The starting design is a 68-residue minibinder directed at a LytR/AlgR family response regulator transcription factor from Paraglaciecola. The target sequence may represent just one domain of that protein.

Target: MFNVLIVDDEQLARETIKYLLAQCTGVDKVYEADNGKSALQLANQYQPQIVLLDIEMPIINGITVAEQLPEETSIVFITAFNQFKDKMSARKYSDYLLKPFKDQEFYQCFEKACAIQRTLSQH

Starting design: MITIEQVIRYVRRYYGPDDPGAQALIEFLRQRLDSDPEEALREFLREHPQFPPPESLLAALVRQRRRQ

Predicted structure:
């Protein structure tokens, strides 16, 4: 079971992701942040294994937040723009979802992140 | 606590500026700014069955309504 942090400045976006996570297995606790500063505080305090991160947040963009997360954290970047893919590829445990995405694409990305985290916890 | 304006903002960011179905939904919602968002979305879908919003959007509006 893994802790998940959702980072997105839009309440409705976070609610849609919570609905999708409720359909997944392996989720323990879900934390929410509406800005990058709060995201880093919650990540430090609760050490989520998986972070679902909007890179278009107005105050602190998601790339800046991702650079400050532990290397072992799995990050799924959620974006409307595919031009950020190269900037996001430097992290070992990262993936991205291009909006609009089908629910099945979310489930596949999330299960991939869970599989990685199971392997890390075994070692 | 979710408003029609919040749904408009979500749809615009989620689909981007050029999606014709999203633009039709946004125009529909602008005429209903005081309406309940779940009811307005369901009304739009009855008249536009070919526009399939993500299931998660409708579900999120249902969940938000219960928390009021």
């Amino acid at each position: 079971m893994f802790n998940v942090l959702i980072v997105d400045d839009e309440q409705l976006a976070r609610e849609t992701i919570k609905y999708l996570l409720a359909q997944c297995t392996g989720v323990d606790k879900v934390y929410e942040a509406d800005n990058g500063k709060s995201a880093l505080q919650l990540a430090n305090q609760y050490q989520p294994q998986i972070v679902l991160l909007d890179i278009e947040m107005p105050i602190i963009n998601g790339i800046t937040v991702a650079e400050q997360l532990p290397e072992e954290t799995s990050i799924v970047f959620i974006t409307a723009f595919n031009q950020f893919k190269d900037k996001m590829s430097a992290r070992k445990y990262s993936d991205y979802l291009l909006k609009p995405f089908k629910d099945q694409e979310f489930y596949q990305c999330f299960e991939k992140a869970c599989a990685i985290q199971r392997t890390l916890s075994q070692h | 606590m979710i408003t029609i304006e919040q749904v408009i903002r979500y749809v615009r960011r989620y689909y981007g500026p050029d999606d014709p179905g999203a633009q039709a939904l946004i125009e529909f919602l602008r005429q209903r700014l005081d309406s309940d968002p779940e009811e307005a979305l369901r009304e739009f879908l009855r008249e536009h069955p070919q526009f399939p919003p993500p299931e998660s959007l409708l579900a999120a509006l249902v969940r938000q309504r219960r928390r009021q």

All structures and effects described here are model-based predictions, untested by experiment.

The binder sits on the target mainly through its first and fourth helices. On helix 1, V7 and Y10 lie against target L12, with Y10 also covering A13 and T16. Binder R9 pairs with target E10, and binder R13 forms salt bridges with the target's acidic cluster of D8, D9, E10 and D54. Binder Y14 rests on the target's K99–P100–F101 loop, and binder Y15 also touches that proline.

On helix 4, binder E55, S56, L57, A59, A60 and L61 spread along the target helix bearing L12, E15, T16, Y19 and L20. Near the start of the chain, binder I2 meets target Q11. Each candidate is made from the best design so far, called the working design, and compared with it.

## Candidate 1: E39D

E39D is predicted to leave the binder better able to bind the target. The substitution shortens an acidic side chain on helix 3, and neither form makes steady contact with the target. The salt bridge from binder R9 to target E10 disappears, so the contacts offer no explanation for the gain. E39D enters the working design.

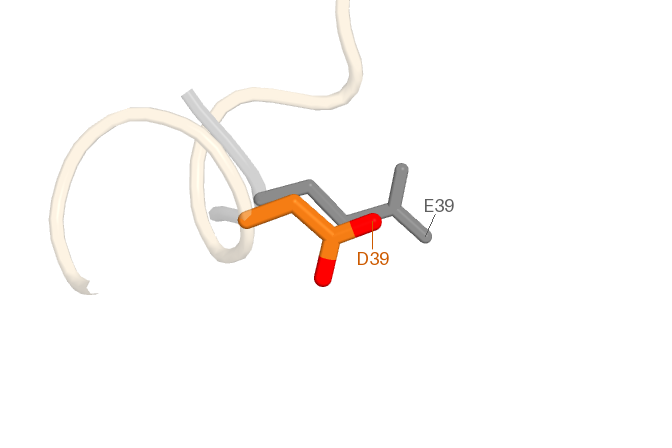
E39D, with the old side chain gray and the new one orange; target residues, blue in these close-ups, are too distant to appear. Each close-up shows one of several predicted models, with close polar atoms joined by dashes; the discussion ignores those that don't recur across predictions.

## Candidate 2: Q6W/Y14Q/A59W

Q6W/Y14Q/A59W is expected to bind far less tightly than the working design, and the model cannot place it reliably. Binder Q6 only grazes target Q11 and L12, while A59 lies against target Y19. Tryptophan adds considerable bulk at both sites, and glutamine removes the ring that rests on the target's K99–F101 loop. Any of these could be responsible, and none is retained.

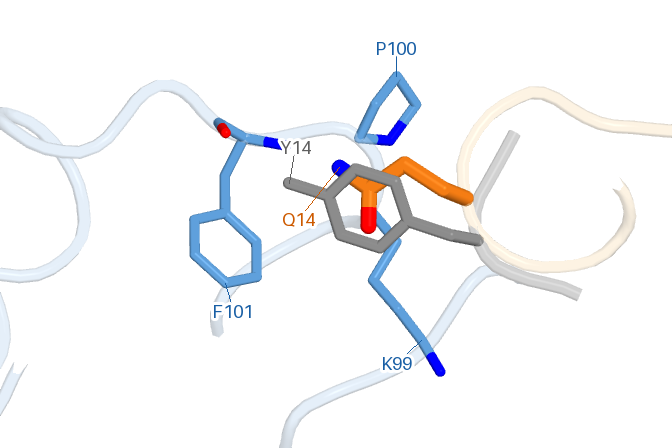
Y14Q, laid onto the earlier design's pose, beside target K99, P100 and F101.

## Candidate 3: Y14S

With Y14S, predicted binding gets worse. The binder's tyrosine covers target K99, P100 and F101 and hydrogen-bonds to the F101 backbone. Serine also has a hydroxyl, but is so short that it merely brushes K99 and P100. A new hydrogen bond from binder Q64 to target Q11 evidently does not compensate, and Y14 stays.

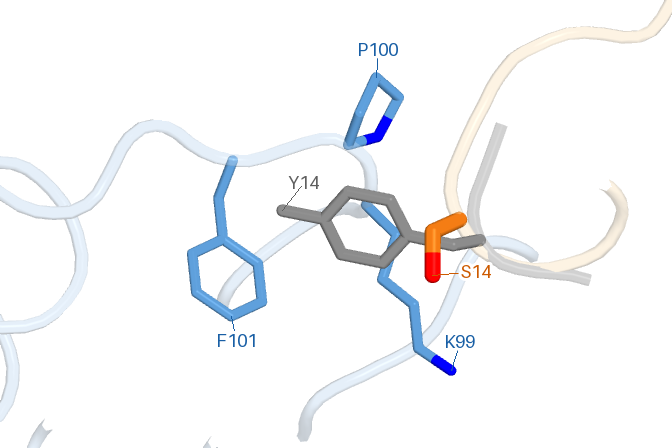
Y14S beside target K99, P100 and F101.

## Candidate 4: L33I/L45E/S56D

For L33I/L45E/S56D, the prediction is greatly reduced binding, with no dependable placement on the target. Binder L33, in a loop, and L45, on helix 3, have no steady target contacts, although a charge replacing leucine could disturb the fold. S56D puts a carboxylate where serine meets target T16, Y19 and L20, a largely nonpolar surface. These effects cannot be separated, and the candidate is set aside.

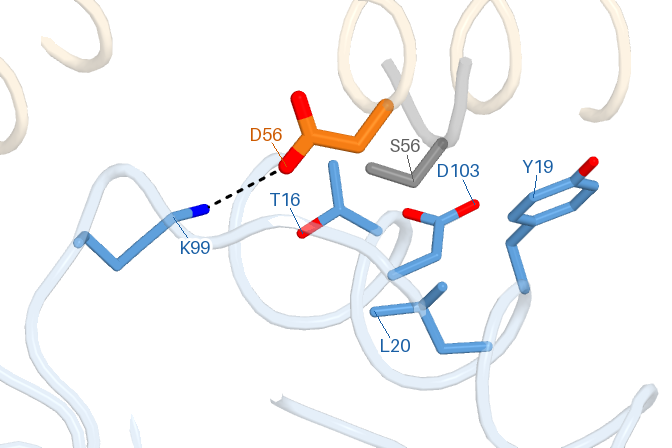
S56D among target T16, Y19, L20, K99 and D103.

## Candidate 5: I2M

The I2M variant is predicted to be less able to bind. Isoleucine and methionine both lie against target Q11 and L12 from the binder's opening loop, so the contacts do not explain the decline. The more flexible methionine may cost more to hold in place. I2 remains.

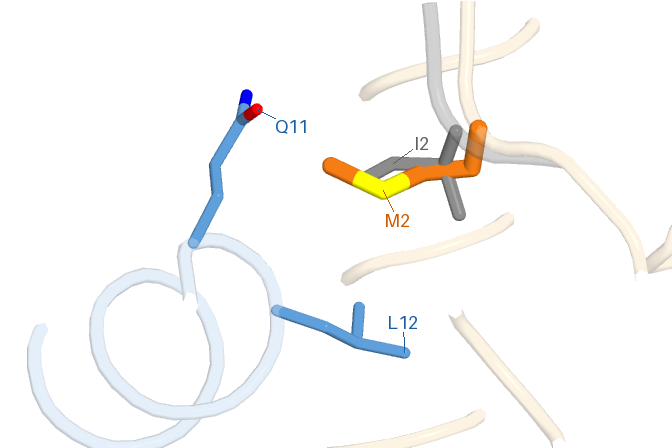
I2M beside target Q11 and L12.

## Candidate 6: R13K/E55D/V62A

R13K/E55D/V62A is computed to bind more tightly than the working design. Binder R13 bridges target D9, E10 and D54 but lies near the like-charged K99. Lysine keeps D9 and D54, trades E10 for D8 and avoids that close approach. It also rests against target E56 and hydrogen-bonds to its backbone. Meanwhile, binder R9 regains target E10, and binder L57 reaches target T16.

On helix 4, E55D gives up a hydrogen bond to target Y19 while remaining near the acidic target D103, and position 62 stays clear of the target. A compact amino group plausibly suits the acidic cluster, but no substitution can be credited alone. All three are carried forward.

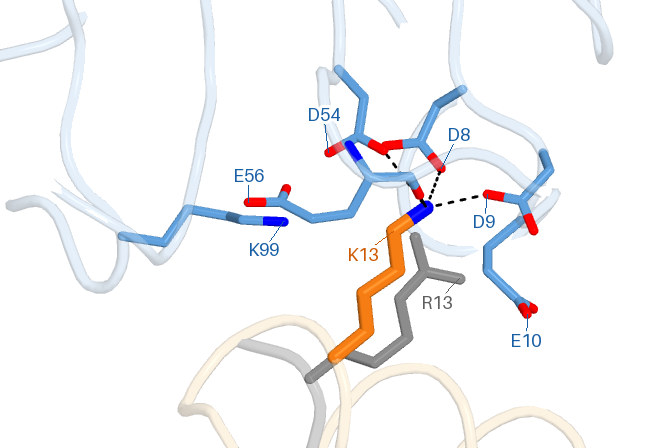
R13K among target D8, D9, E10, D54, E56 and K99.

## Candidate 7: Y10F

When Y10F is introduced, modelled binding weakens. Phenylalanine covers target L12, A13 and T16 just as tyrosine does, although binder L57 loses touch with T16. The missing hydroxyl has no evident hydrogen-bond partner on the target, so its role is unclear; it may help position the ring. Y10 is kept.

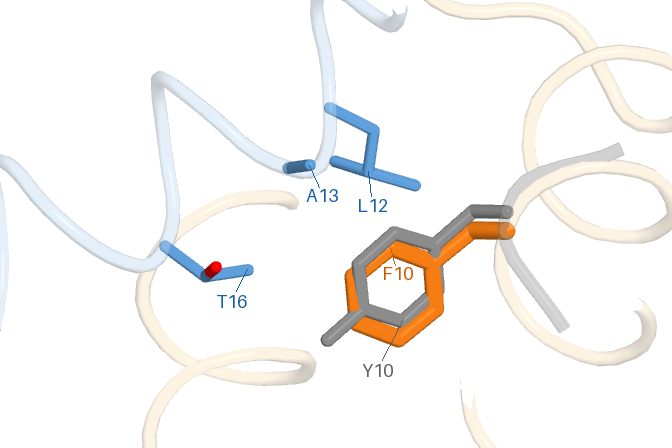
Y10F against target L12, A13 and T16.

## Candidate 8: Y14S

On the updated working design, the forecast for Y14S is a large reduction in binding. Serine again gives up the backbone hydrogen bond to target F101 and scarcely reaches K99 and P100. The adjacent binder K13 also stops resting on target E56, suggesting that the tyrosine helps seat its neighbor. The substitution is dropped.

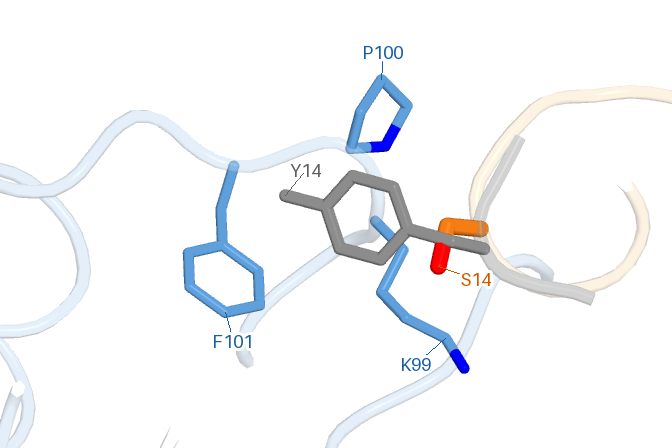
Y14S beside target K99, P100 and F101.

## Candidate 9: L57H/L61M/R67M

L57H/L61M/R67M is expected to leave the binder far less able to bind, and its position on the target becomes uncertain. In the working design, both helix 4 leucines touch target L12, and L57 also meets T16. Histidine brings polarity to this patch, while methionine changes the shape at position 61. Removing binder R67 should relieve repulsion from target K18, but any benefit is hidden in the combination. None is adopted.

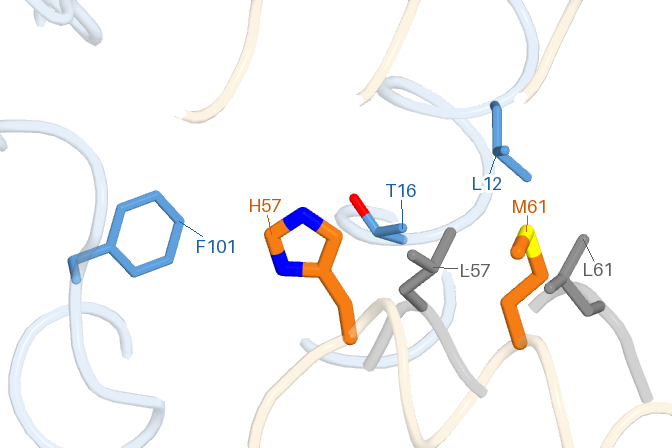
L57H and L61M, laid onto the earlier design's pose, near target L12, T16 and F101.

## Candidate 10: Y14I

The Y14I variant is predicted to bind much less tightly than the working design. Isoleucine keeps contact with target K99 but loses P100, F101 and the backbone hydrogen bond. Binder K13 also lets go of target E56. Taken with serine, this suggests that neither a hydroxyl nor hydrophobic bulk suffices without tyrosine's shape and reach. Y14 stays.

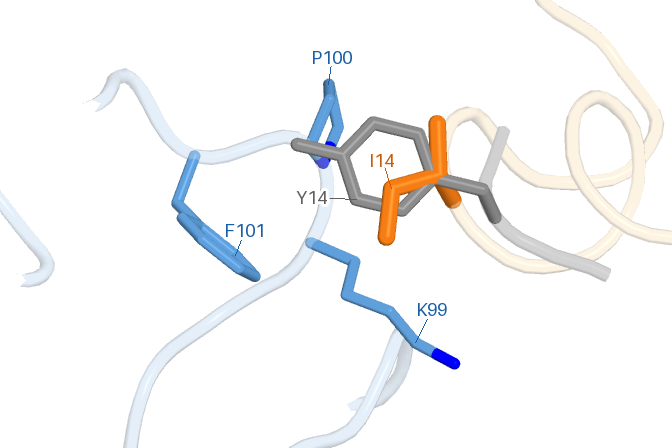
Y14I beside target K99, P100 and F101.

## Candidate 11: S56V

With S56V, computed binding falls sharply. Valine keeps serine's contacts with target Y19 and L20 and adds T16. However, binder L57 loses T16, while binder K13 leaves target E56 and approaches the like-charged K99. The branched side chain may act as a wedge, gaining a local contact while shifting the rest of the interface. S56 is retained.

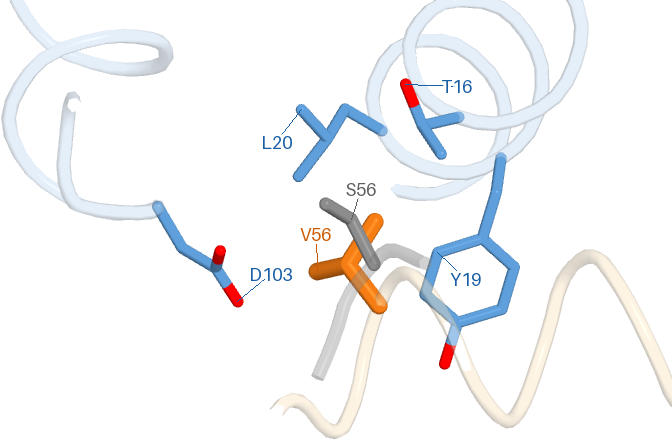
S56V among target T16, Y19, L20 and D103.

## Candidate 12: A60V

The prediction for A60V is enhanced binding. On helix 4, valine preserves alanine's contacts with target E15 and T16 and extends to Y19, presumably filling spare room beside the aromatic ring.

The binder also appears to settle differently. Its loop residues P17 and P52 now meet target F81 and P100, respectively. Binder I2 loses target Q11, and binder V7 and L61 ease away from target L12. The gain may reflect this redistribution as well as the local fit. A60V joins the working design.

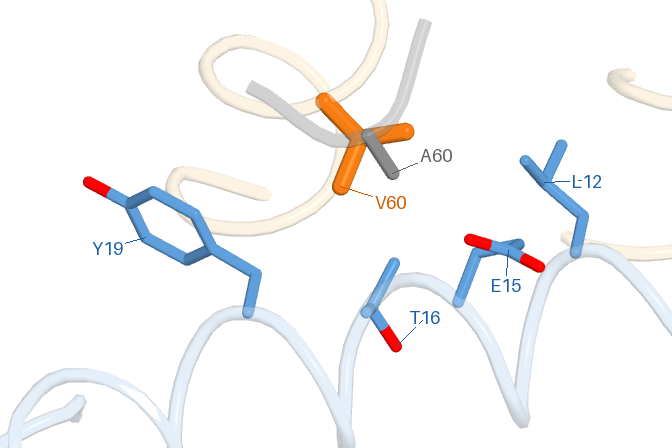
A60V among target L12, E15, T16 and Y19.

## Candidate 13: L57N

L57N is predicted to leave the binder much less able to bind, with no reliable bound arrangement. The leucine lies against target L12 and T16, where asparagine would offer a polar amide and less hydrocarbon surface. This single substitution supports a need for nonpolar packing here, and is consistent with the earlier candidate containing L57H. L57 remains.

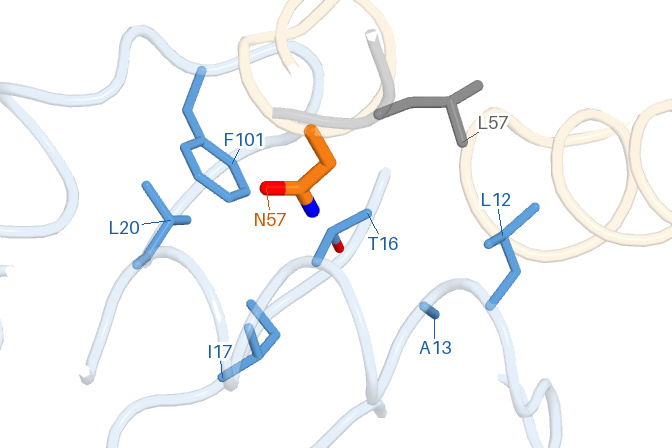
L57N, laid onto the earlier design's pose, near target L12, A13, T16, I17, L20 and F101.

## Candidate 14: Y14S

With V60 now in place, Y14S is modelled as binding far less tightly than the working design. Serine only skims target A80, K99 and P100 and makes no bond to F101. Binder P52 loses target P100, binder V60 loses target Y19, and binder D55 comes near the like-charged target D103. The disturbance seems to spread across the interface, and Y14 is kept.

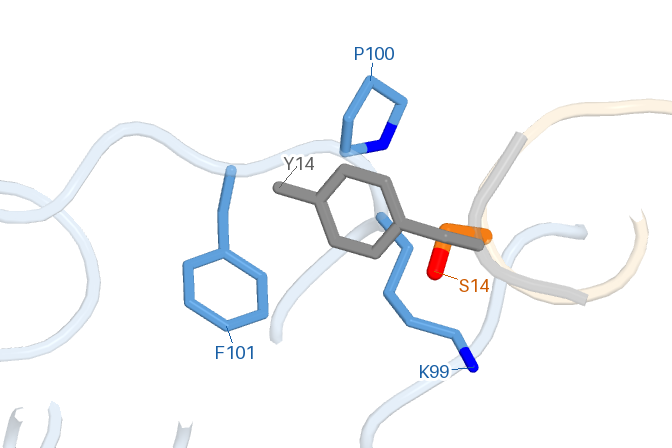
Y14S beside target K99, P100 and F101.

## Candidate 15: Y10F

When Y10F is made on this working design, predicted binding declines. The ring still covers target L12, A13 and T16, and binder Q6 and V7 gain contacts with target Q11 and L12, respectively. Yet binder P52 loses target P100, binder L57 and V60 lose target T16 and Y19, and binder D55 nears target D103. The hydroxyl may influence how the whole binder sits. Y10 stays.

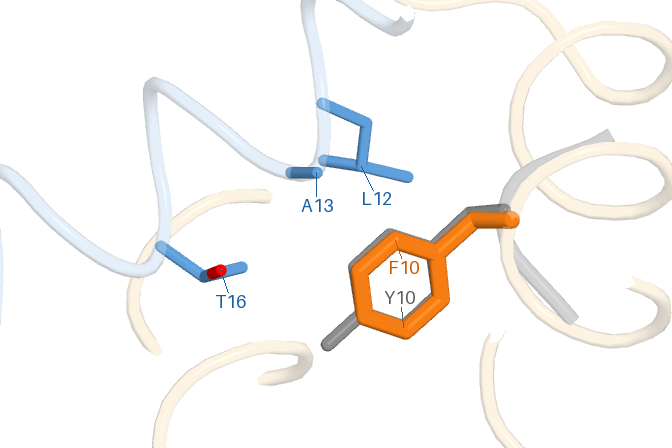
Y10F against target L12, A13 and T16.

## Candidate 16: V7G

For V7G, the calculation indicates greatly reduced binding. Valine and glycine alike make only glancing contact with target L12, so direct contact explains little. Glycine tends to destabilize helices and may loosen helix 1, which carries binder Y10, K13 and Y14. Binder P52 loses target P100, and S56 replaces V60 against target Y19. V7 is retained.

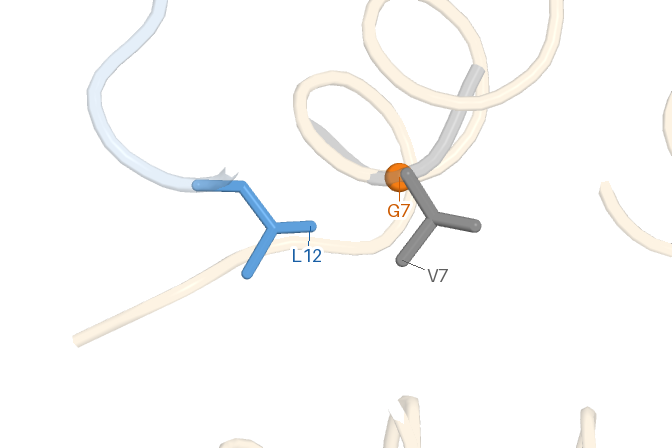
V7G beside target L12.

## Candidate 17: Y10L

Y10L is expected to leave the binder far less able to bind. Leucine holds target L12 and A13 but misses T16. Binder K13 loses target E56 and binder P52 loses target P100, although binder S56 gains target Y19. Since phenylalanine incurs a smaller predicted penalty, the broad aromatic ring seems to supply much of tyrosine's value here. The substitution is discarded.

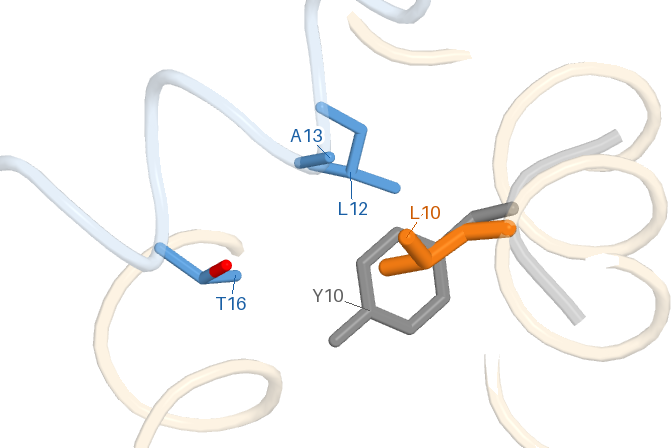
Y10L near target L12, A13 and T16.

## Candidate 18: I2M

On this background, I2M is predicted to bind less tightly than the working design. Methionine adds target Q11 to isoleucine's contact with L12, and binder S56 gains target Y19. Against this, binder P52 and L57 lose target P100 and T16, and binder D55 approaches target D103. Extra contact at the edge apparently does not repay these shifts. I2 stays.

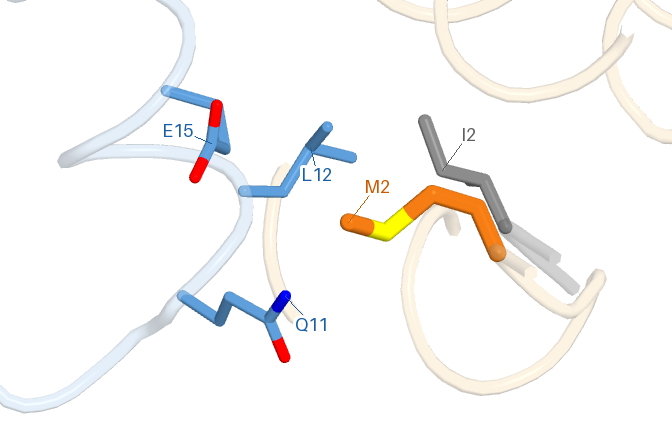
I2M beside target Q11, L12 and E15.

## Candidate 19: Y14S/E27R/L58I

With Y14S/E27R/L58I, modelled binding gets much worse. Binder positions 27, on helix 2, and 58, on helix 4, have no steady target contact before or after. Serine again loses target F101 and hardly reaches K99 and P100, while binder K13 and P52 stop resting on target E56 and P100. Y14S alone produces a large predicted loss on this design, so it could account for the result. None of the three is kept.

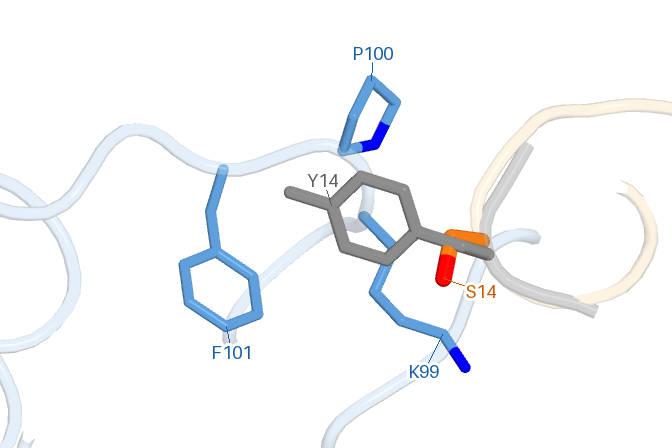
Y14S beside target K99, P100 and F101.

## What the target wants from a binder

The best design overall is candidate 12, which carries R13K/E39D/E55D/A60V/V62A. It is predicted to bind far better than the starting design, and its interface is modelled with confidence.

Final design: MITIEQVIRYVRKYYGPDDPGAQALIEFLRQRLDSDPEDALREFLREHPQFPPPDSLLAVLARQRRRQ

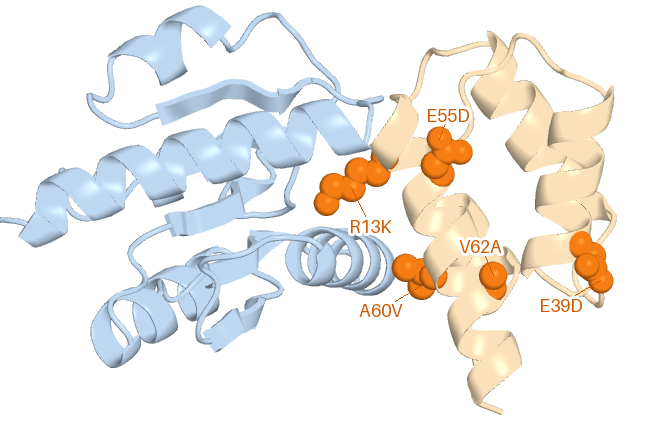
The final complex, with the target pale blue, the binder pale orange and the side chains that differ from the start shown as orange spheres.

The predictions favor tyrosines at binder positions 10 and 14. Y10 spans target L12, A13 and T16, while Y14 covers the target's K99–F101 loop and hydrogen-bonds to its backbone. Between them, a positive side chain at position 13 complements target D8, D9 and D54, and binder R9 pairs with target E10. Lysine is the final choice at 13, though its advantage over arginine is never isolated.

On helix 4, the predictions favor a close fit: a small serine at 56 beside target L20, a nonpolar leucine at 57 against target L12 and T16, and valine at 60 reaching target E15, T16 and Y19. Binder I2, Y15, P17, P52 and A59 complete the contact surface.

The changes to avoid, by these predictions, are replacing either central tyrosine, putting a polar residue at 57, valine at 56 or methionine at 2, and introducing glycine at position 7 of helix 1. The same substituted valine is favored at 60 and disfavored at 56, so an added contact is best judged by what it does to the rest of the interface.